The target is a bacterial nuclear transport factor 2 family protein.

Target sequence: MKQQGQEDNMSRSKPGTAGPLSANAEFDESKMRAFAKHFFDSAESDDKDNFLACFAPEAIIWINTGELELTPSQTAEVLMVQLSGAITDKKYEQRRVNVFPGGFVERHLLCGTRKTDGYRVEMPACLVIEVNDEGKITRIDNYEDSAKAAEFYE

Starting minibinder: MSAKEKFARRFVRKRYPNMPRREQRKLELVLFIALGGNDRKEGETEEEFADRMLEKIKPFFIKD

Modelled complex:
């Protein structure tokens, strides 16, 4: 099984292509893109160990719904224990990632089928994620559709 | 606001009337989430279920 380092954004992964991002020779765009994929794959599959390993010890996850500031452990509790207890078929759909030195932004739909009545919830979100020089997340600012977020638990 | 959200709000405000409102709102939200993410036991009242969920989330969200 080869690494997750490959990305498919040809305009960004091509060697020798001139442009603003190519001027930063020390920034490995492909590696940051692979990290972003790994992080959300871990959350999607309820892989708590891999999810938590993505964070620096003092990381904070801010969520606009309720203006919550969560630790990584609190986030795993909400996202994996509580959410996966409320829905089946949890999946991050339509992922779009923009990577840069110091982090990335991901847009996606967090989707699931509500266990109580089979209703399909699709919640759009935009996450701004800061990553330190050791490759660990130090902060997430999560902007989501709060009305849709509540629907998961109704 | 759903009935479950209204119940969680009333429950937290009754249980923690002196907690700052910002903290009450956070706890209300997390309790609402827990009520939706867990199954009520046979014979358990809604209030007993909320108490059990509060104890489950408390280690993550209430510390001294």
């Amino acid at each position: 099984m080869k690494q997750q380092g490959q990305e498919d954004n040809m305009s960004r992964s091509k060697p020798g292509t001139a442009g603003p991002l190519s001027a930063n020779a020390e920034f490995d765009e492909s590696k940051m893109r692979a990290f972003a994929k790994h992080f959300f794959d871990s959350a999607e599959s309820d892989d708590k160990d891999n999810f938590l390993a993505c964070f620096a010890p003092e990381a904070i996850i801010w969520i606009n719904t309720g203006e919550l500031e969560l630790t990584p452990s609190q986030t795993a509790e909400v996202l994996m224990v509580q959410l996966s207890g409320a829905i089946t078929d949890k999946k991050y759909e339509q992922r779009r990632v923009n990577v840069f030195p110091g982090g990335f932004v991901e847009r996606h739909l967090l989707c699931g089928t509500r266990k109580t009545d089979g209703y399909r919830v699709e919640m759009p979100a935009c996450l701004v994620i800061e990553v330190n020089d050791e490759g660990k997340i130090t902060r997430i600012d999560n902007y989501e559709d709060s009305a849709k977020a509540a629907e998961f638990y109704e | 606001m759903s009935a479950k959200e209204k119940f969680a709000r009333r429950f937290v405000r009754k249980r923690y009337p002196n907690m700052p409102r910002r903290e009450q709102r956070k706890l209300e939200l997390v309790l609402f989430i827990a009520l939706g993410g867990n199954d009520r036991k046979e014979g358990e009242t809604e209030e007993e279920f909320a108490d059990r969920m509060l104890e489950k989330i408390k280690p993550f969200f209430i510390k001294d």

All structures and outcomes here are computed predictions, with no experiment behind them.

The first step is K26Q, in helix 2 of the starting binder, where the lysine rests against the target's L68. The edit is computed to be favorable, so this variant becomes the reference, the design on which new edits are made and judged. Q26 keeps the L68 contact and adds hydrogen bonds to the target backbone at G66 and E67. Its amide can both donate and accept hydrogen bonds, which probably suits this stretch of main chain.

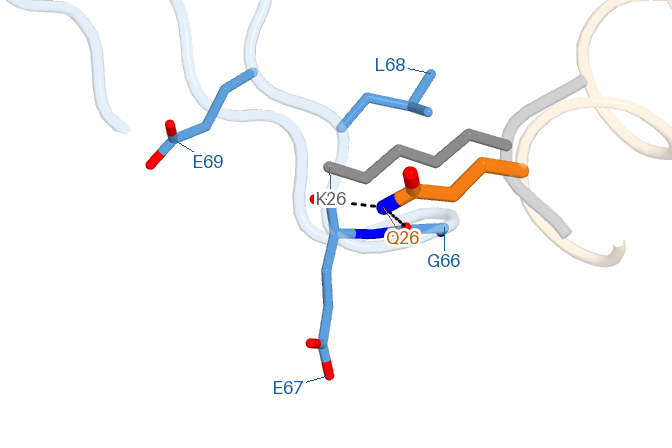
K26Q near target G66, E67, L68 and E69, with the old side chain gray, the new one orange and target residues blue. In every panel, a dashed line is a polar contact in that particular model; a bond that most other predictions lack is treated as absent in the text.

Q26N shortens the side chain that now reaches target G66, E67 and L68. Predicted binding is sharply reduced, and glutamine stays. N26 still touches L68 but makes neither backbone hydrogen bond, and binder F61 loses a contact with target L70. With one methylene fewer, the same amide apparently cannot span the gap.

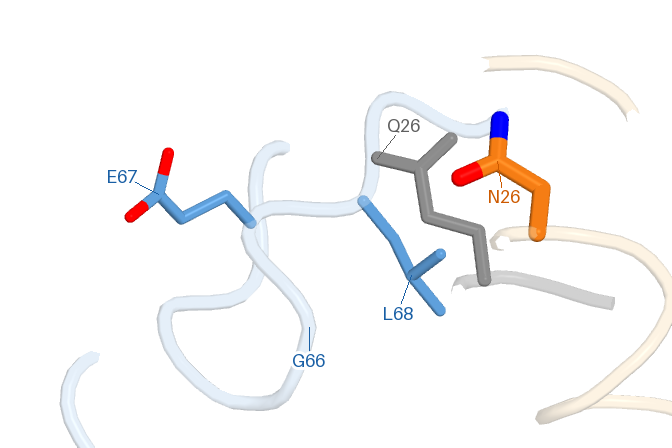
Q26N beside target G66, E67 and L68.

In binder helix 3, F61L replaces a ring that lies against target L70 and Q74. By the model, this variant is much less likely to bind, and it is set aside. It has no reliable placement on the target, so its contacts cannot be read. Shorter, branched leucine may fit poorly into the space the ring fills.

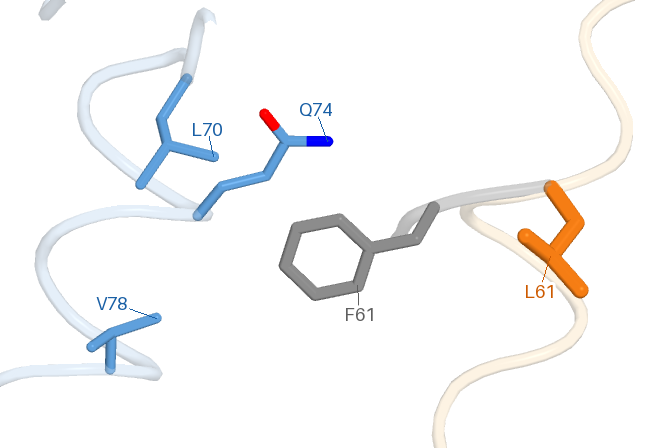
F61L overlaid on the reference pose, with target L70, Q74 and V78.

F32R changes a helix 2 phenylalanine that contacts A150, Y153 and E154 at the target's C-terminus. The edit is predicted to destabilize the complex severely, so F32 remains. The model finds no convincing bound arrangement. Although arginine could in principle pair with E154, its charge probably cannot make up for the lost nonpolar ring.

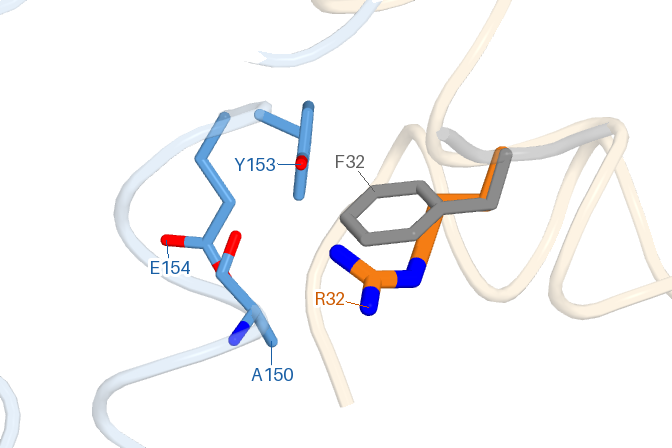
F32R overlaid on the reference pose, with target A150, Y153 and E154.

One turn back along the binder helix, L29M alters a leucine nestled against target T65 and L68. This is computed to be unfavorable and is not kept. Methionine touches the same two residues, but binder Q26 loses its hydrogen bond to target G66, and binder F61 parts from target L70. The longer side chain may shift how the binder sits, at a cost to contacts elsewhere.

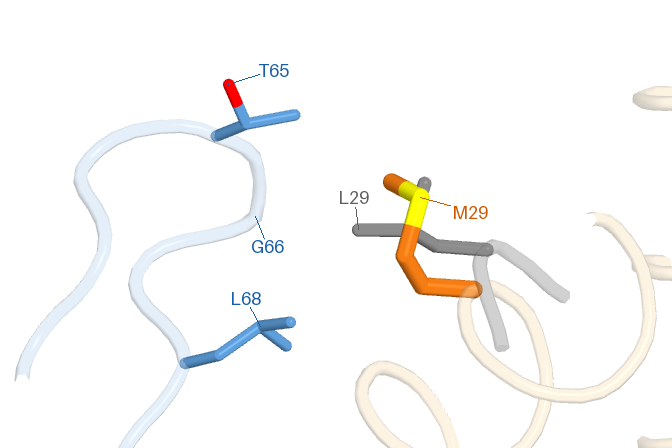
L29M with target T65, G66 and L68.

K4P edits binder helix 1, where the lysine hydrogen-bonds to the backbone of target Y153. Predicted binding falls steeply, and the reference keeps K4. The variant cannot be placed with confidence. Proline has no hydrogen-bond donor and restricts the backbone, so the cause could be the missing bond, an altered start to the helix, or both.

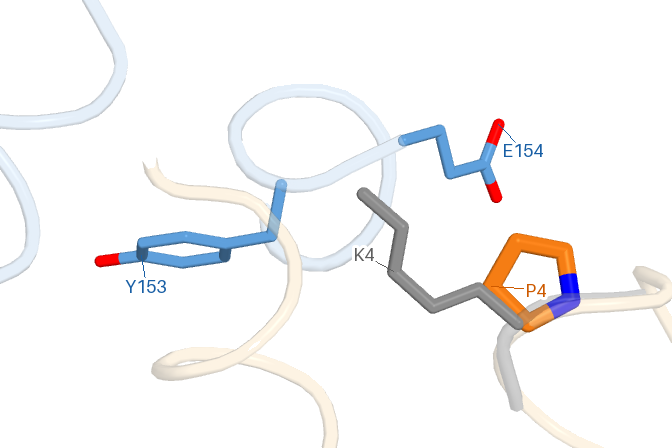
K4P overlaid on the reference pose, near target Y153 and E154.

In a binder loop, N38T replaces an asparagine that hydrogen-bonds to target Q82. The model makes this variant far less likely to bind, and N38 is retained. No dependable pose emerges. Threonine is also polar, but its hydroxyl sits closer to the main chain and may not reproduce the amide's reach or geometry.

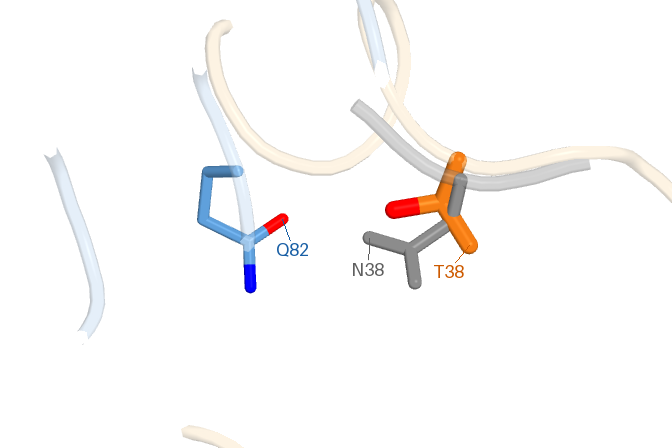
N38T overlaid on the reference pose, with target Q82.

Q26H returns to the binder glutamine that touches target L68 and bonds to the backbone of G66 and E67. The change is computed to be strongly unfavorable and is dropped. How this variant would sit on the target is unclear. Histidine can form hydrogen bonds, but its rigid ring probably cannot present them where glutamine does.

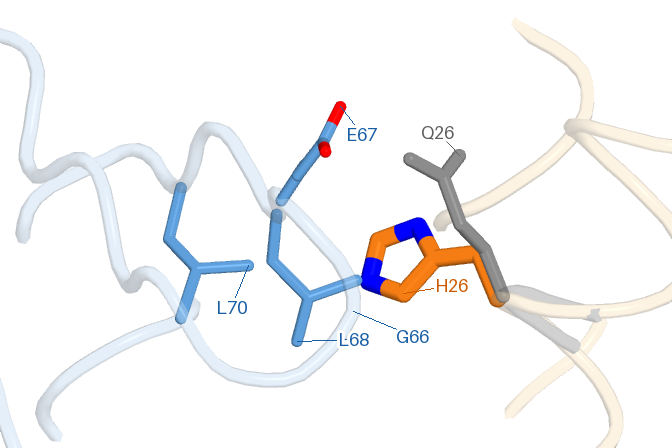
Q26H overlaid on the reference pose, with target G66, E67, L68 and L70.

With F32Q, a neutral amide replaces the binder ring that meets target A150, Y153 and E154. Predicted binding is greatly reduced, leaving the reference as it is. As with arginine, the model offers no trustworthy pose. Since glutamine is uncharged, the shared problem is probably the loss of a broad aromatic surface.

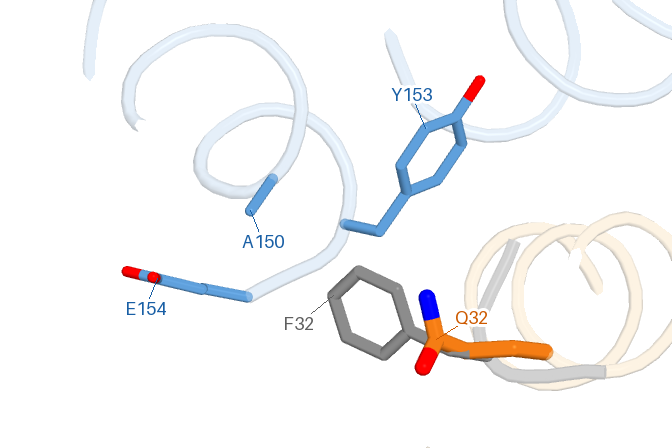
F32Q with target A150, Y153 and E154.

V30I adds one carbon to a valine in binder helix 2 that only grazes target L68. The edit is predicted to stabilize the complex and joins K26Q in the reference. Isoleucine also just brushes L68, so the contacts do not explain the gain. Its greater tendency to form helices is one possible contribution.

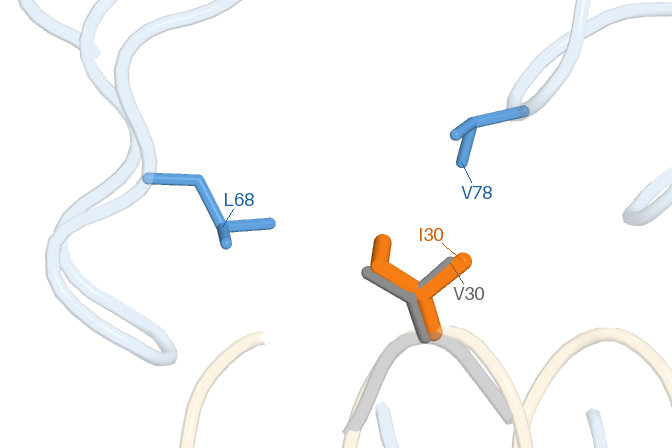
V30I near target L68 and V78.

F32Y puts a hydroxyl on the binder ring lying against target A150, Y153 and E154. By the model, the variant is less likely to bind, so phenylalanine stays. Y32 keeps all three contacts and adds hydrogen bonds to E154 and the A150 backbone, while binder Q26 loses its bond to target G66. Keeping the ring may explain why the loss is smaller than with arginine or glutamine. The new bonds perhaps fail to repay the cost of stripping water from the hydroxyl and disturbing Q26.

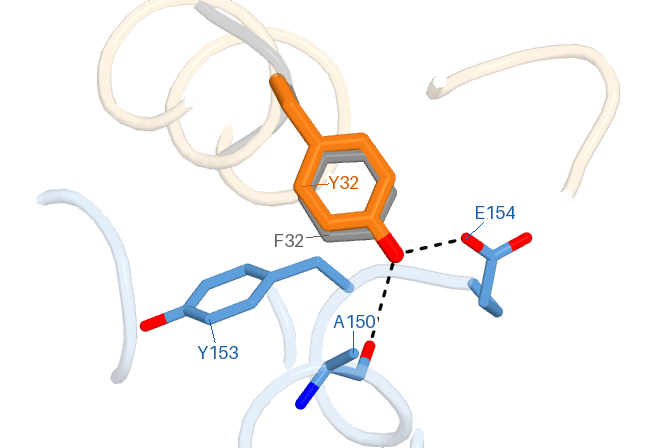
F32Y beside target A150, Y153 and E154.

Next door in binder helix 2, I33D replaces an isoleucine packed against target Q82 and Y153. The edit is computed to be highly unfavorable and is discarded. The binder adopts a different pose, in which D33 has no consistent contact with the target. Burying a short, charged side chain in place of a hydrophobic one is probably too costly.

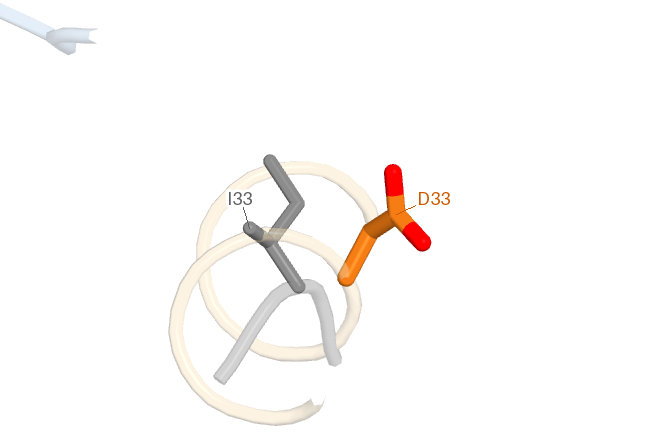
I33D, with the old binder overlaid on the new pose.

E5R reverses the charge of a glutamate in binder helix 1 that sits near the similarly negative target E154. Predicted binding is essentially unchanged, and the reference keeps E5. The like-charge pairing disappears, but arginine forms no lasting contact with the target. Any repulsion may be weak to begin with, since a terminal residue such as E154 is often mobile and well hydrated.

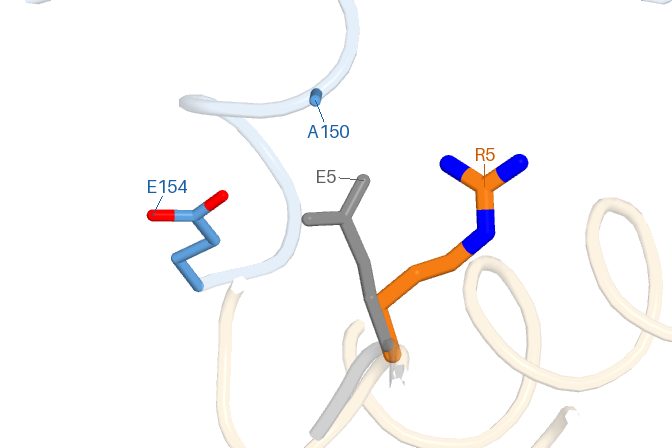
E5R near target A150 and E154.

A34F enlarges an alanine in binder helix 2 that scarcely reaches target Q82. Predicted binding is improved, and the edit enters the reference alongside K26Q and V30I. The new ring lies against target E77 and Q82. Both are polar at their tips but have nonpolar methylene groups, which phenylalanine probably covers where alanine is too small.

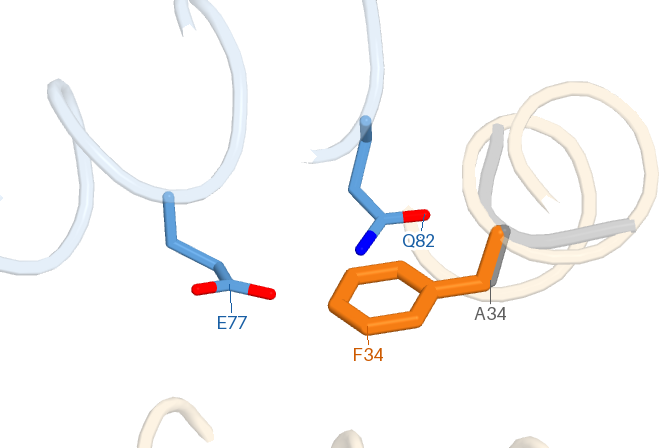
A34F with target E77 and Q82.

F61M changes the binder's helix 3 ring, which now contacts target L70, Q74 and V78. The model finds the variant about as likely to bind as the reference, and F61 is kept. Methionine makes only a glancing contact with Q74, so the contacts do not account for the tolerance. Its flexible chain may be easier to accommodate than branched leucine, or I30 and F34, absent in the F61L step, may make this position less critical.

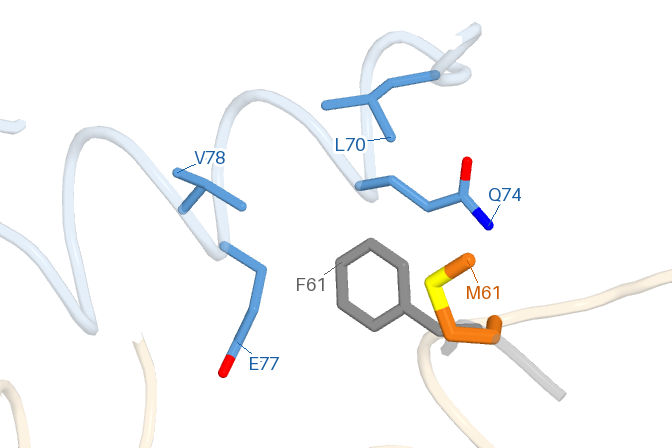
F61M with target L70, Q74, E77 and V78.

E5A trims the binder glutamate near target E154 to a methyl group. The edit is computed to be roughly neutral and is not carried forward. Alanine has no persistent partner on the target. With negative, positive and uncharged residues faring alike, charge at binder position 5 seems to matter little.

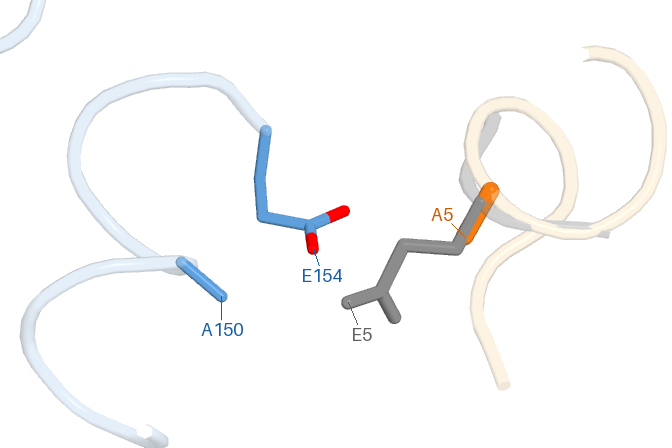
E5A near target A150 and E154.

The best design is K26Q+V30I+A34F. Its predicted binding is greatly improved over the start, and its interface is modelled with confidence.

Final sequence: MSAKEKFARRFVRKRYPNMPRREQRQLELILFIFLGGNDRKEGETEEEFADRMLEKIKPFFIKD

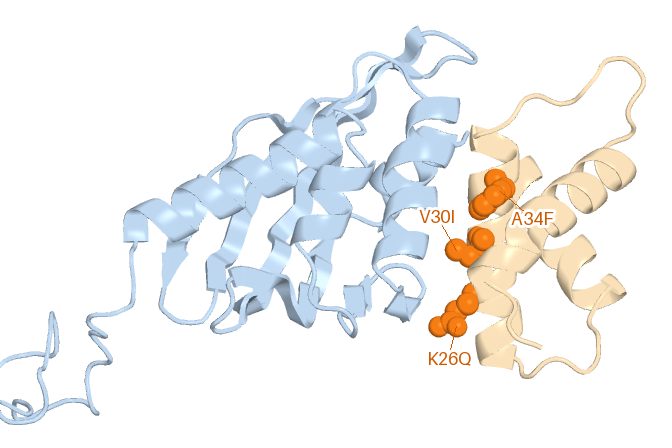
The final complex, with the target pale blue, the binder pale orange and the side chains of K26Q+V30I+A34F as orange spheres.

Against this target, the predictions favor a largely hydrophobic face on binder helix 2, with precisely placed polar groups around it. Leucine at 29 covers target T65 and L68, phenylalanine at 32 meets A150 and Y153, isoleucine at 33 contacts V78, Q82 and Y153, and phenylalanine at 34 extends the packing across E77 and Q82. Isoleucine is preferred to valine at binder position 30, despite little direct contact. In binder helix 3, F61 lies against target L70, Q74 and V78, with methionine tolerated in its place. The unedited F60 touches target E77 and bonds to Q74 through its own backbone.

The favored polar links are binder Q26 to the target backbone at G66 and E67, binder N38 to target Q82, and binder K4 to the backbone of target Y153. The predictions argue against asparagine or histidine at binder position 26, polar or charged replacements at 32 and 33 (even tyrosine at 32), methionine at 29, proline at 4, threonine at 38 and, in the setting tested, leucine at 61. Changing the charge at position 5 brings no computed gain.